A surface that mixes greasy side chains with acids and bases poses a chemical problem: a binder has to cover the nonpolar parts without stranding a charge away from water. The largely helical site considered here, on a bacterial ABM domain-containing protein, is such a surface. Every structure was computed, and each verdict on binding is a prediction drawn from a modeled interface rather than a measurement.

The target sequence: MILAFIKMNVRPEKRKELLQTFQSIVPQMRTEKGCVDSQFYQNAEDENDVFLVEKWETQKTLDDHLLSHRFKVLMGAVSLLSRPPEITIHTVSQSSGLEPGIPTTQVGIQDLSI

The starting antibody Fv: VH: EVQLQQSGPELVKPGASVKVSCKASGYTSDDDLDYWVKQSHGKSLEWIGYIHSDDDFISYNQKFKGKATLTVDKSSSTAFMHLNSLTSEDSAVYYCARDFFADGPLHDYWGQGTSVTVSS VL: DIVLTQSPASLAVSLGQRATISCKASQSVKFYYFNLLNWYQQKPGQPPKLLIYAATTRASAIPARFSGSGSGTDFTLNIHPVQEEDAATYYCQQDNFLHMTFGGGTKLEIK

This is the structural model for those sequences.
Amino acid sequence: MILAFIKMNVRPEKRKELLQTFQSIVPQMRTEKGCVDSQFYQNAEDENDVFLVEKWETQKTLDDHLLSHRFKVLMGAVSLLSRPPEITIHTVSQSSGLEPGIPTTQVGIQDLSI
Amino acid sequence: EVQLQQSGPELVKPGASVKVSCKASGYTSDDDLDYWVKQSHGKSLEWIGYIHSDDDFISYNQKFKGKATLTVDKSSSTAFMHLNSLTSEDSAVYYCARDFFADGPLHDYWGQGTSVTVSS
Amino acid sequence: DIVLTQSPASLAVSLGQRATISCKASQSVKFYYFNLLNWYQQKPGQPPKLLIYAATTRASAIPARFSGSGSGTDFTLNIHPVQEEDAATYYCQQDNFLHMTFGGGTKLEIK
């Protein structure tokens, strides 16, 4: 599984336009082949900080997305940003849910497989 | 099979307007972008702009702002380009285009081109 | 705007030989780990046809005799072995998500 984090800082006078663009496009991105999830967040401490979190099945499906015209629409919003977006890609070999207060050292690796 | 069918050639006088259509068939997706390209005789290609249907997201080449207006009619799967205040410099072949990924490498689709001739 | 300079302007290549076409960008076209540089073929009276995208990846149904290489600002399209149907004008194109530009073209003739 691949996680893509796209961090953006929007010019204050363009914030509404950016948010409207993402509200229109992000649901459609979830229908793309290989998209596990896509979520759009605004920083509660700085409303001009915007964060797009994307989950992709494979590197191939993320690469296809990054080269797509829909991604160009998202990046066409670069003129609305105060600085270039920061994009980081993470390859996830294992993912598990943890309940608060349960120490992970009590669970063997074999017990976490699946 | 995806096909982009453009409207026929236009012969017009300076100062007139023209509206070029581009109808998609064989594949329908509300998420596809249409983009438009100009090719003057014996010259290279110039990007005019692109439009995403169903949102307010339109991007123009600055050179064509005020000259070209892009719209989409989703009910007919037809994109439109309106050119205003035509001059001889607007005489060219105009293409609509679309590409997307489908089960492998990128697929590329272009309309057949629309010749616009501006003459006195 | 990113200016793309192609060379040569025209090229004559014998059937079965190698054609080499250069494209130089005025600025880097690198985005993340991609080089956002495409190659198109255009025959007279026809729309452009995408050959190569992201500098090196062939588009759908493009024969293996077409290959792209390069990074940053310097890119090459190779056609080997050249076939009769490869006589056309070839354009490089960049798309940086804000502005799309094309090179001036290279006309390939089969001698």

Numbering runs sequentially along each chain rather than by an antibody scheme. Antibody residues are marked heavy or light, and all others belong to the target.

At the start, the light chain covered the target's L66, L67, F71 and M75, while the heavy chain met H69 and V73. Heavy D31 formed a salt bridge with the target's R70, as did light D95 with K72. Each round mutated the best design so far, called the baseline.

Round 1 introduced heavy Y35L + light F34L + light L36V, and the binder was predicted to hold the target about as before. Light L34 covered the target's D63, L66 and L67 as phenylalanine had, suggesting that another sizable hydrophobe could serve there. Light V36 settled against L67, and heavy position 35 still had no steady partner. The pose shifted, trading some contacts for others, and the baseline stayed.

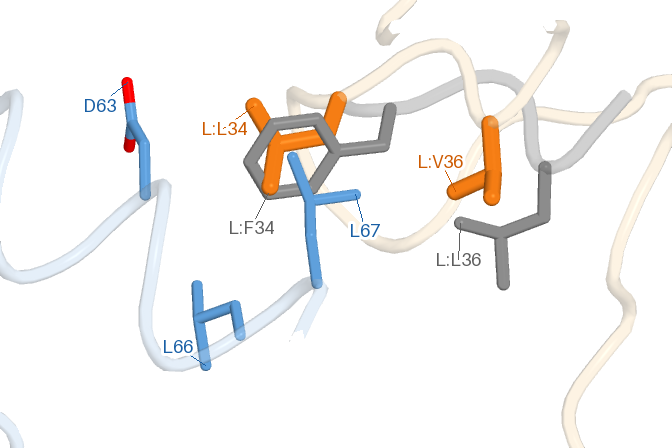
Light F34L + light L36V beside the target's D63, L66 and L67, with old side chains gray, new ones orange and target residues blue. Dashes in these pictures mark polar contacts in a single prediction; some don't hold up in repeat predictions, and the text doesn't count them.

In round 2, heavy Y35F + heavy F101I + light Y33F lowered predicted binding sharply. No reliable pose emerged, so only the old contacts offered clues. Light Y33 had hydrogen-bonded to the target's Q59 and D63, which phenylalanine cannot do, and heavy F101 had rested on L67 and S68. Either change may have mattered.

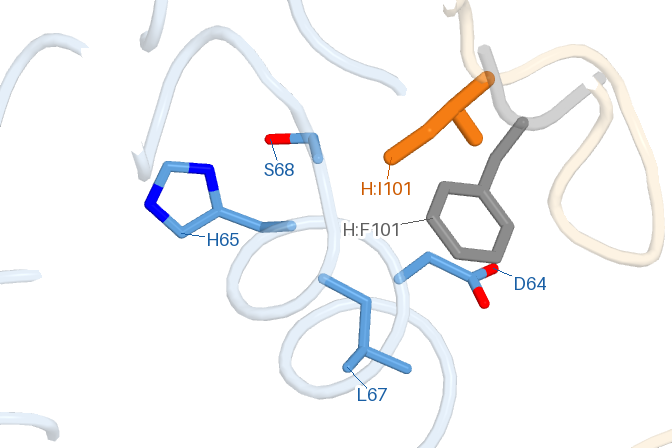
Heavy F101I near the target's D64, H65, L67 and S68.

For round 3's heavy G104D + light F34V + light F97Y, predicted affinity fell relative to the baseline. The complex could not be modeled with confidence. Heavy G104 had grazed the target's D64, so aspartate might have brought like charges together, and valine offered less cover for L66 and L67. Light F97 had lain against F71, K72 and M75, but its part in the result was unclear.

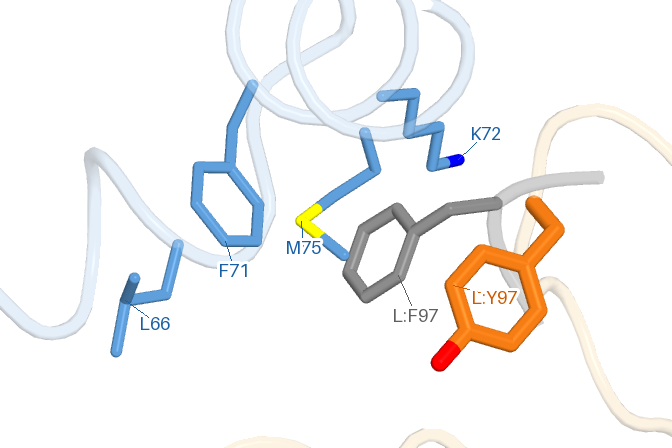
Light F97Y with the target's L66, F71, K72 and M75.

With heavy D31Y + light F31Y + light F34H in round 4, the binder was expected to bind far more loosely. Its placement was uncertain. The mutations removed the acid paired with the target's R70, added a hydroxyl to the ring touching F71, and made the cover over L66 and L67 more polar, all plausible costs.

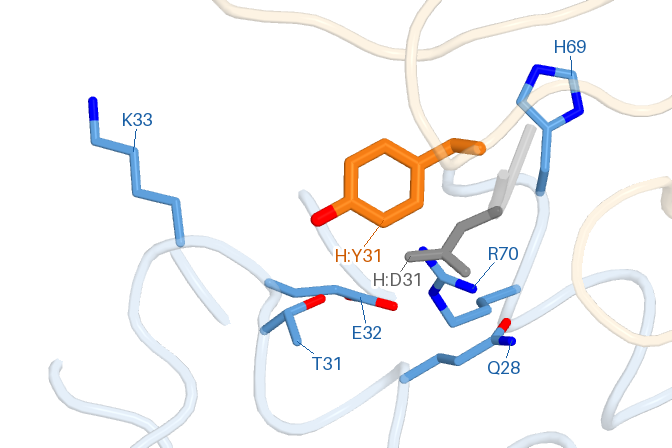
Heavy D31Y amid the target's Q28, T31, E32, K33, H69 and R70.

In round 5, light F34Q + light D95F + light F97H cut computed binding steeply. Again there was no trustworthy pose. Polar side chains replaced rings that had covered the target's L66, L67, F71 and M75, while a ring replaced the acid paired with K72, probably mismatching both kinds of surface.

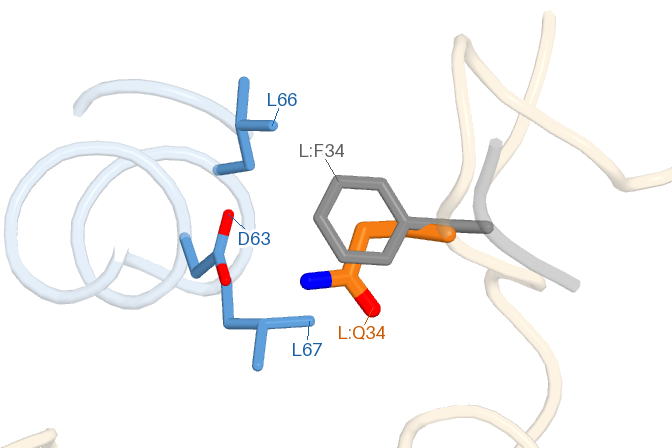
Light F34Q by the target's D63, L66 and L67.

For heavy D55N + heavy F57Y + heavy F101L in round 6, modeled affinity stayed roughly level. Heavy D55 had only brushed the target's S24 and I25, and asparagine found no steady partner. Heavy Y57 kept V73 but lost G76, and heavy L101 kept S68 but lost L67. Those lost contacts seemed dispensable, and the baseline was unchanged.

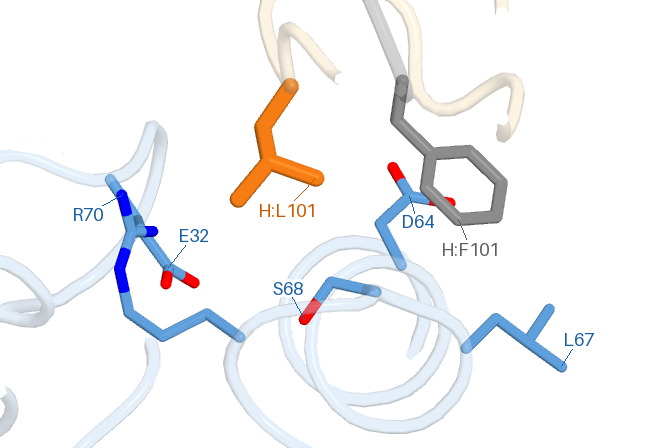
Heavy F101L among the target's E32, D64, L67, S68 and R70.

Once round 7 brought in heavy G104A + light F34G + light A54G, the predicted grip was much weaker. No dependable structure resulted. Light F34 and light A54 had both touched the target's L67, and glycines would likely have left it poorly covered. Heavy A104 also added bulk near D64.

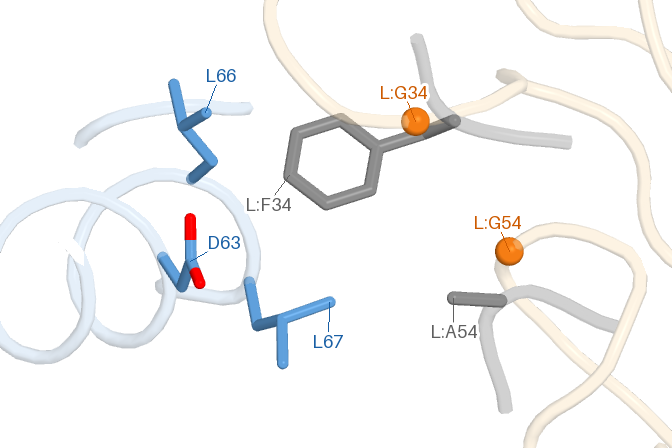
Light F34G + light A54G with the target's D63, L66 and L67.

In round 8, heavy L33F + heavy H52Y + light F97Y raised predicted binding greatly. Heavy F33 kept the target's H69 and added V73. Heavy Y52 kept V73, reached I25 and hydrogen-bonded to R70. Light Y97 retained M75 but not F71 or K72 in this model. As the pose shifted, heavy Y50 also met V73, and heavy F57 gained S24 and I25 while leaving G76. Larger rings around V73 plausibly buried more nonpolar surface, though no mutation was tested alone. All three entered the new baseline.

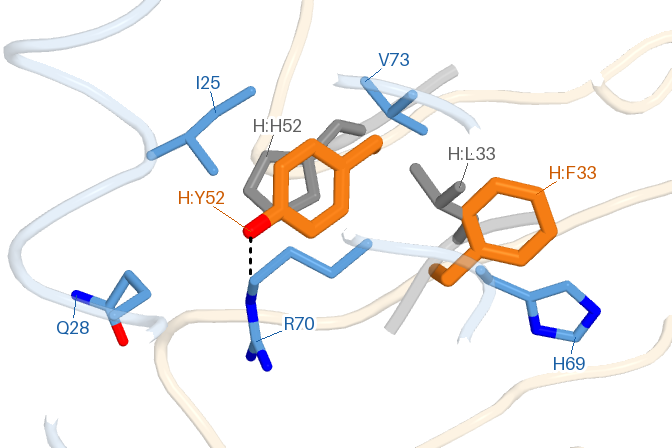
Heavy H52Y + heavy L33F with the target's I25, Q28, H69, R70 and V73.

For round 9's heavy F57Q + heavy D99T + light F34V, expected affinity dropped far below that baseline. The pose was unresolved. Heavy F57 had spanned the target's T21, S24, I25 and V73, heavy D99 had hydrogen-bonded to H69, and light F34 had covered L66 and L67, so the damage could have come from any of these places.

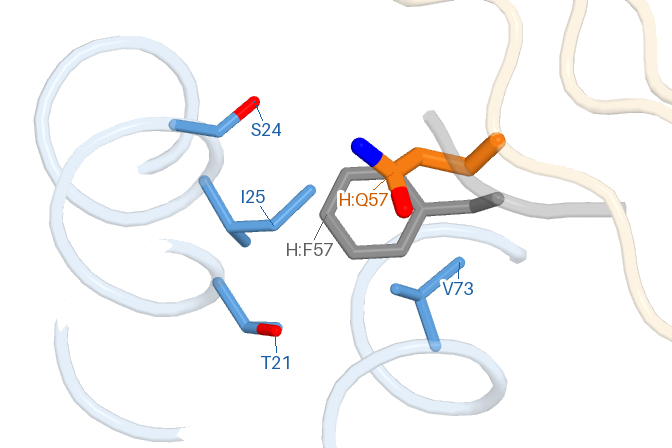
Heavy F57Q near the target's T21, S24, I25 and V73.

With heavy D32Y + heavy F100P + light Y33R in round 10, the binder was predicted to bind more tightly. Light R33 exchanged tyrosine's hydrogen bonds to the target's Q59 and D63 for a salt bridge with D63, a natural pairing for arginine. The pose moved, letting light Y32 hydrogen-bond to Q59 and bringing heavy F33 and heavy Y50 against K72. Neither mutated heavy position had a steady contact before or after, so contacts could not explain any contribution of theirs. All three mutations were carried forward.

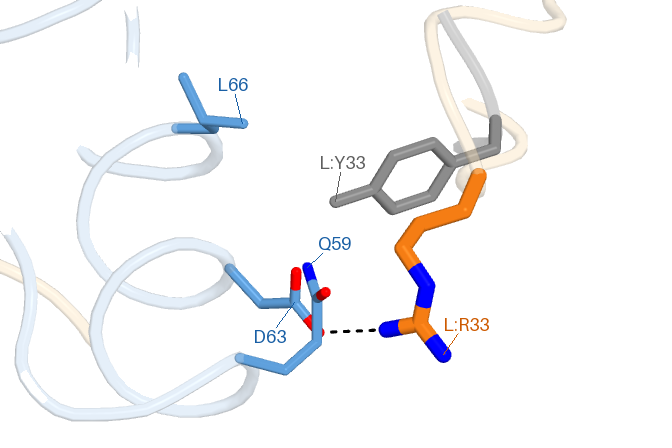
Light Y33R facing the target's Q59, D63 and L66.

In round 11, heavy D55S + heavy F57I + light Y97W kept computed binding about steady. Heavy I57 held the target's V73 and traded G76 and A77 for T21, while heavy position 55 remained unengaged. In the baseline, light Y97 had come to touch F71, K72 and M75 and to hydrogen-bond with L66's backbone and, through its own backbone, K72. Tryptophan kept only the packing on K72 and M75, which apparently sufficed. The baseline stood.

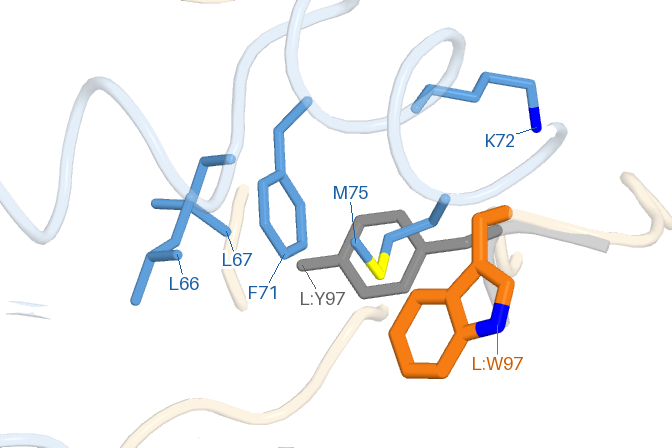
Light Y97W against the target's L66, L67, F71, K72 and M75.

For light Y32V + light F34W + light L98P in round 12, predicted affinity fell a long way. The model gave no firm placement. Valine lacked the reach and hydroxyl with which light Y32 had engaged the target's L66, I89 and Q59. Tryptophan may have crowded L66 and L67, and proline may have bent a loop where light L98 had only skimmed the target.

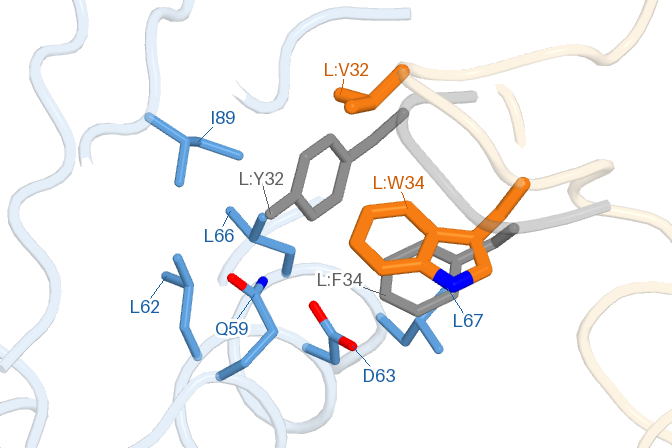
Light F34W + light Y32V with the target's Q59, L62, D63, L66, L67 and I89.

After round 13's heavy Y35V + heavy Y50R + light Y97P, the binder was expected to hold on far less well. Heavy R50 lost tyrosine's packing on the target's V73 and hardly reached K72, a like charge. Light P97 kept K72 and M75 but lost F71 and the hydrogen bonds. Heavy V35 made no steady contact, and heavy D99's bond to H69 vanished. A new bond from heavy Y52 to Q28 apparently could not compensate.

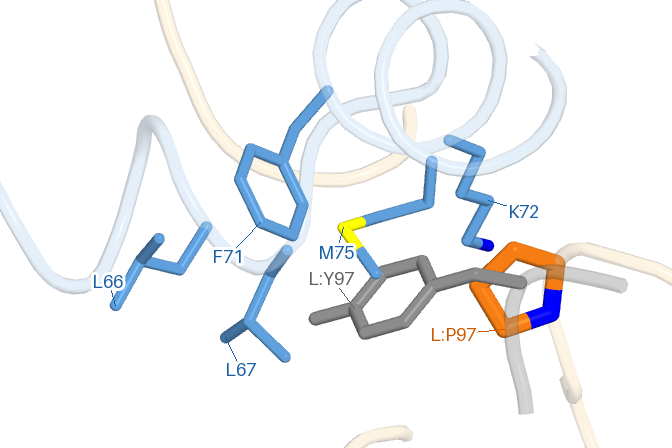
Light Y97P beside the target's L66, L67, F71, K72 and M75.

In round 14, heavy D55N + heavy D99T + light F34R greatly reduced modeled binding. Heavy N55 gained a hydrogen bond to the target's S24, and light R34 a salt bridge with D64. However, the arginine abandoned D63, L66 and L67, and heavy T99 touched H69 without bonding to it. The new polar links seemed a poor exchange.

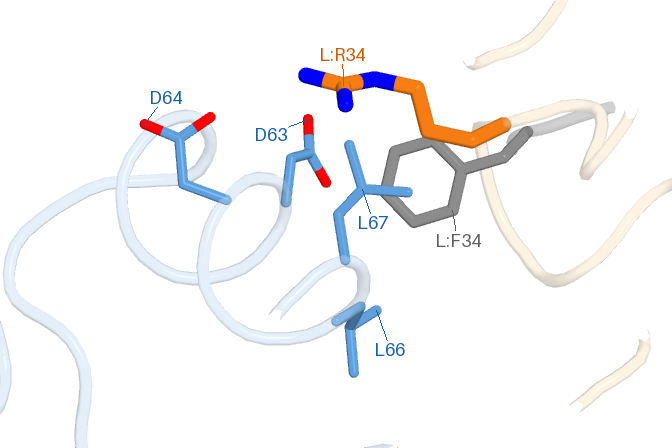
Light F34R near the target's D63, D64, L66 and L67.

For round 15's heavy D99E + heavy F101L + light Y53W, computed affinity declined steeply. Heavy E99 kept the bond to the target's H69 and added a salt bridge with K72, and light W53 stayed on L67. Heavy L101 touched H69 and V73 but lost the backbone bond that heavy F101 had by then formed with R70. Heavy F33 left H69, and light Y97 lost its bond to K72. These changes only partly explained so large a drop, especially as heavy F101L had been tolerated in round 6.

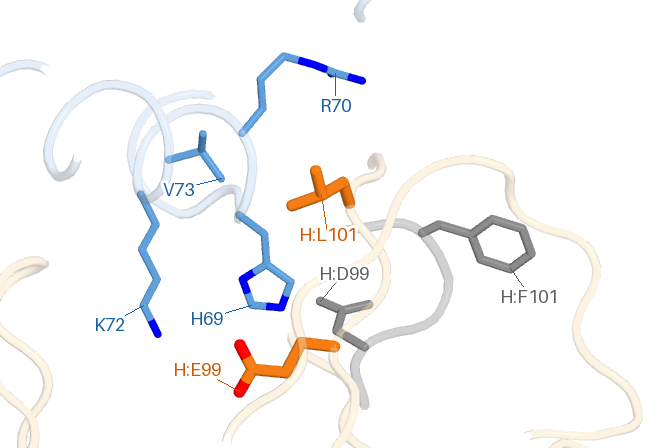
Heavy F101L + heavy D99E with the target's H69, R70, K72 and V73, the old binder laid onto the new pose.

Given heavy D99G + light Y32G + light L98T in round 16, the binder was predicted to bind much more weakly. Heavy G99 scarcely reached the target's H69, light G32 gave up Q59, L66 and I89, and light T98 remained marginal. Stripping away two well-engaged side chains was the likely cost.

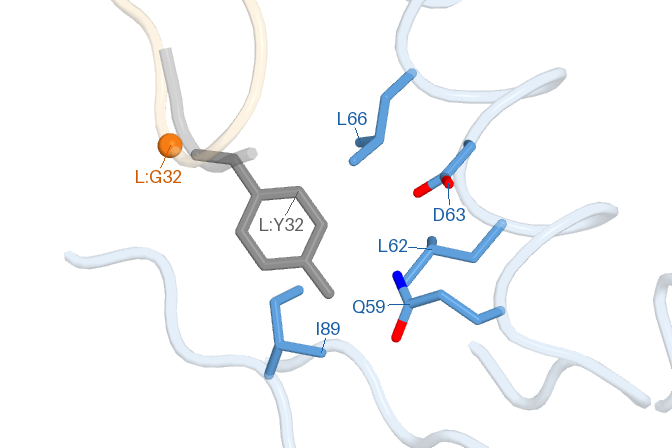
Light Y32G with the target's Q59, L62, D63, L66 and I89.

The best design overall came from round 10 and combined heavy D32Y + L33F + H52Y + F100P with light Y33R + F97Y. Its interface was modeled confidently, and its predicted binding far exceeded that of the start.

Its sequence: VH: EVQLQQSGPELVKPGASVKVSCKASGYTSDDYFDYWVKQSHGKSLEWIGYIYSDDDFISYNQKFKGKATLTVDKSSSTAFMHLNSLTSEDSAVYYCARDPFADGPLHDYWGQGTSVTVSS VL: DIVLTQSPASLAVSLGQRATISCKASQSVKFYRFNLLNWYQQKPGQPPKLLIYAATTRASAIPARFSGSGSGTDFTLNIHPVQEEDAATYYCQQDNYLHMTFGGGTKLEIK

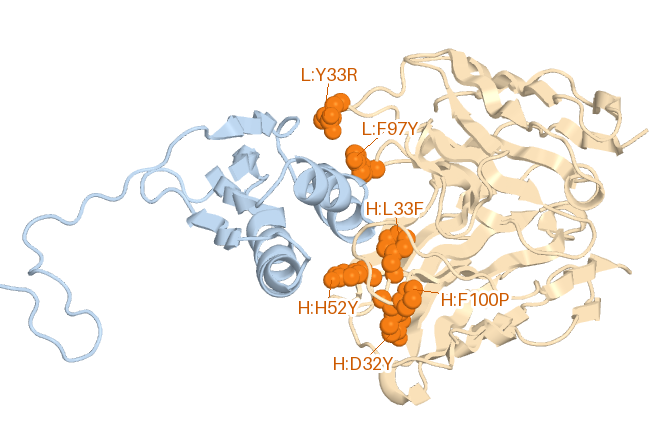
The whole final complex, with the target pale blue, the binder pale orange and side chains that differ from the start as orange spheres.

For this target, the predictions favored broad nonpolar cover with well-placed polar partners, although grouped mutations left each position's share uncertain. Around the target's V73 and K72, they favored aromatic rings at heavy 33, 50 and 52, with more latitude at heavy 57. Over L66 and L67, they favored phenylalanine at light 34, where leucine was the only replacement seen without a decline. Tyrosine suited light 32, between Q59 and I89, and tyrosine or tryptophan suited light 97, against M75.

The favored polar partners were arginine at light 33 for the target's D63, and aspartates at heavy 99 for H69, heavy 31 for R70 and light 95 for K72. Every variant replacing heavy D99 fared much worse, even with glutamate. The predictions argued against glycines at engaged positions, against small, polar or oversized residues at light 34, and against giving up established packing merely to gain a salt bridge.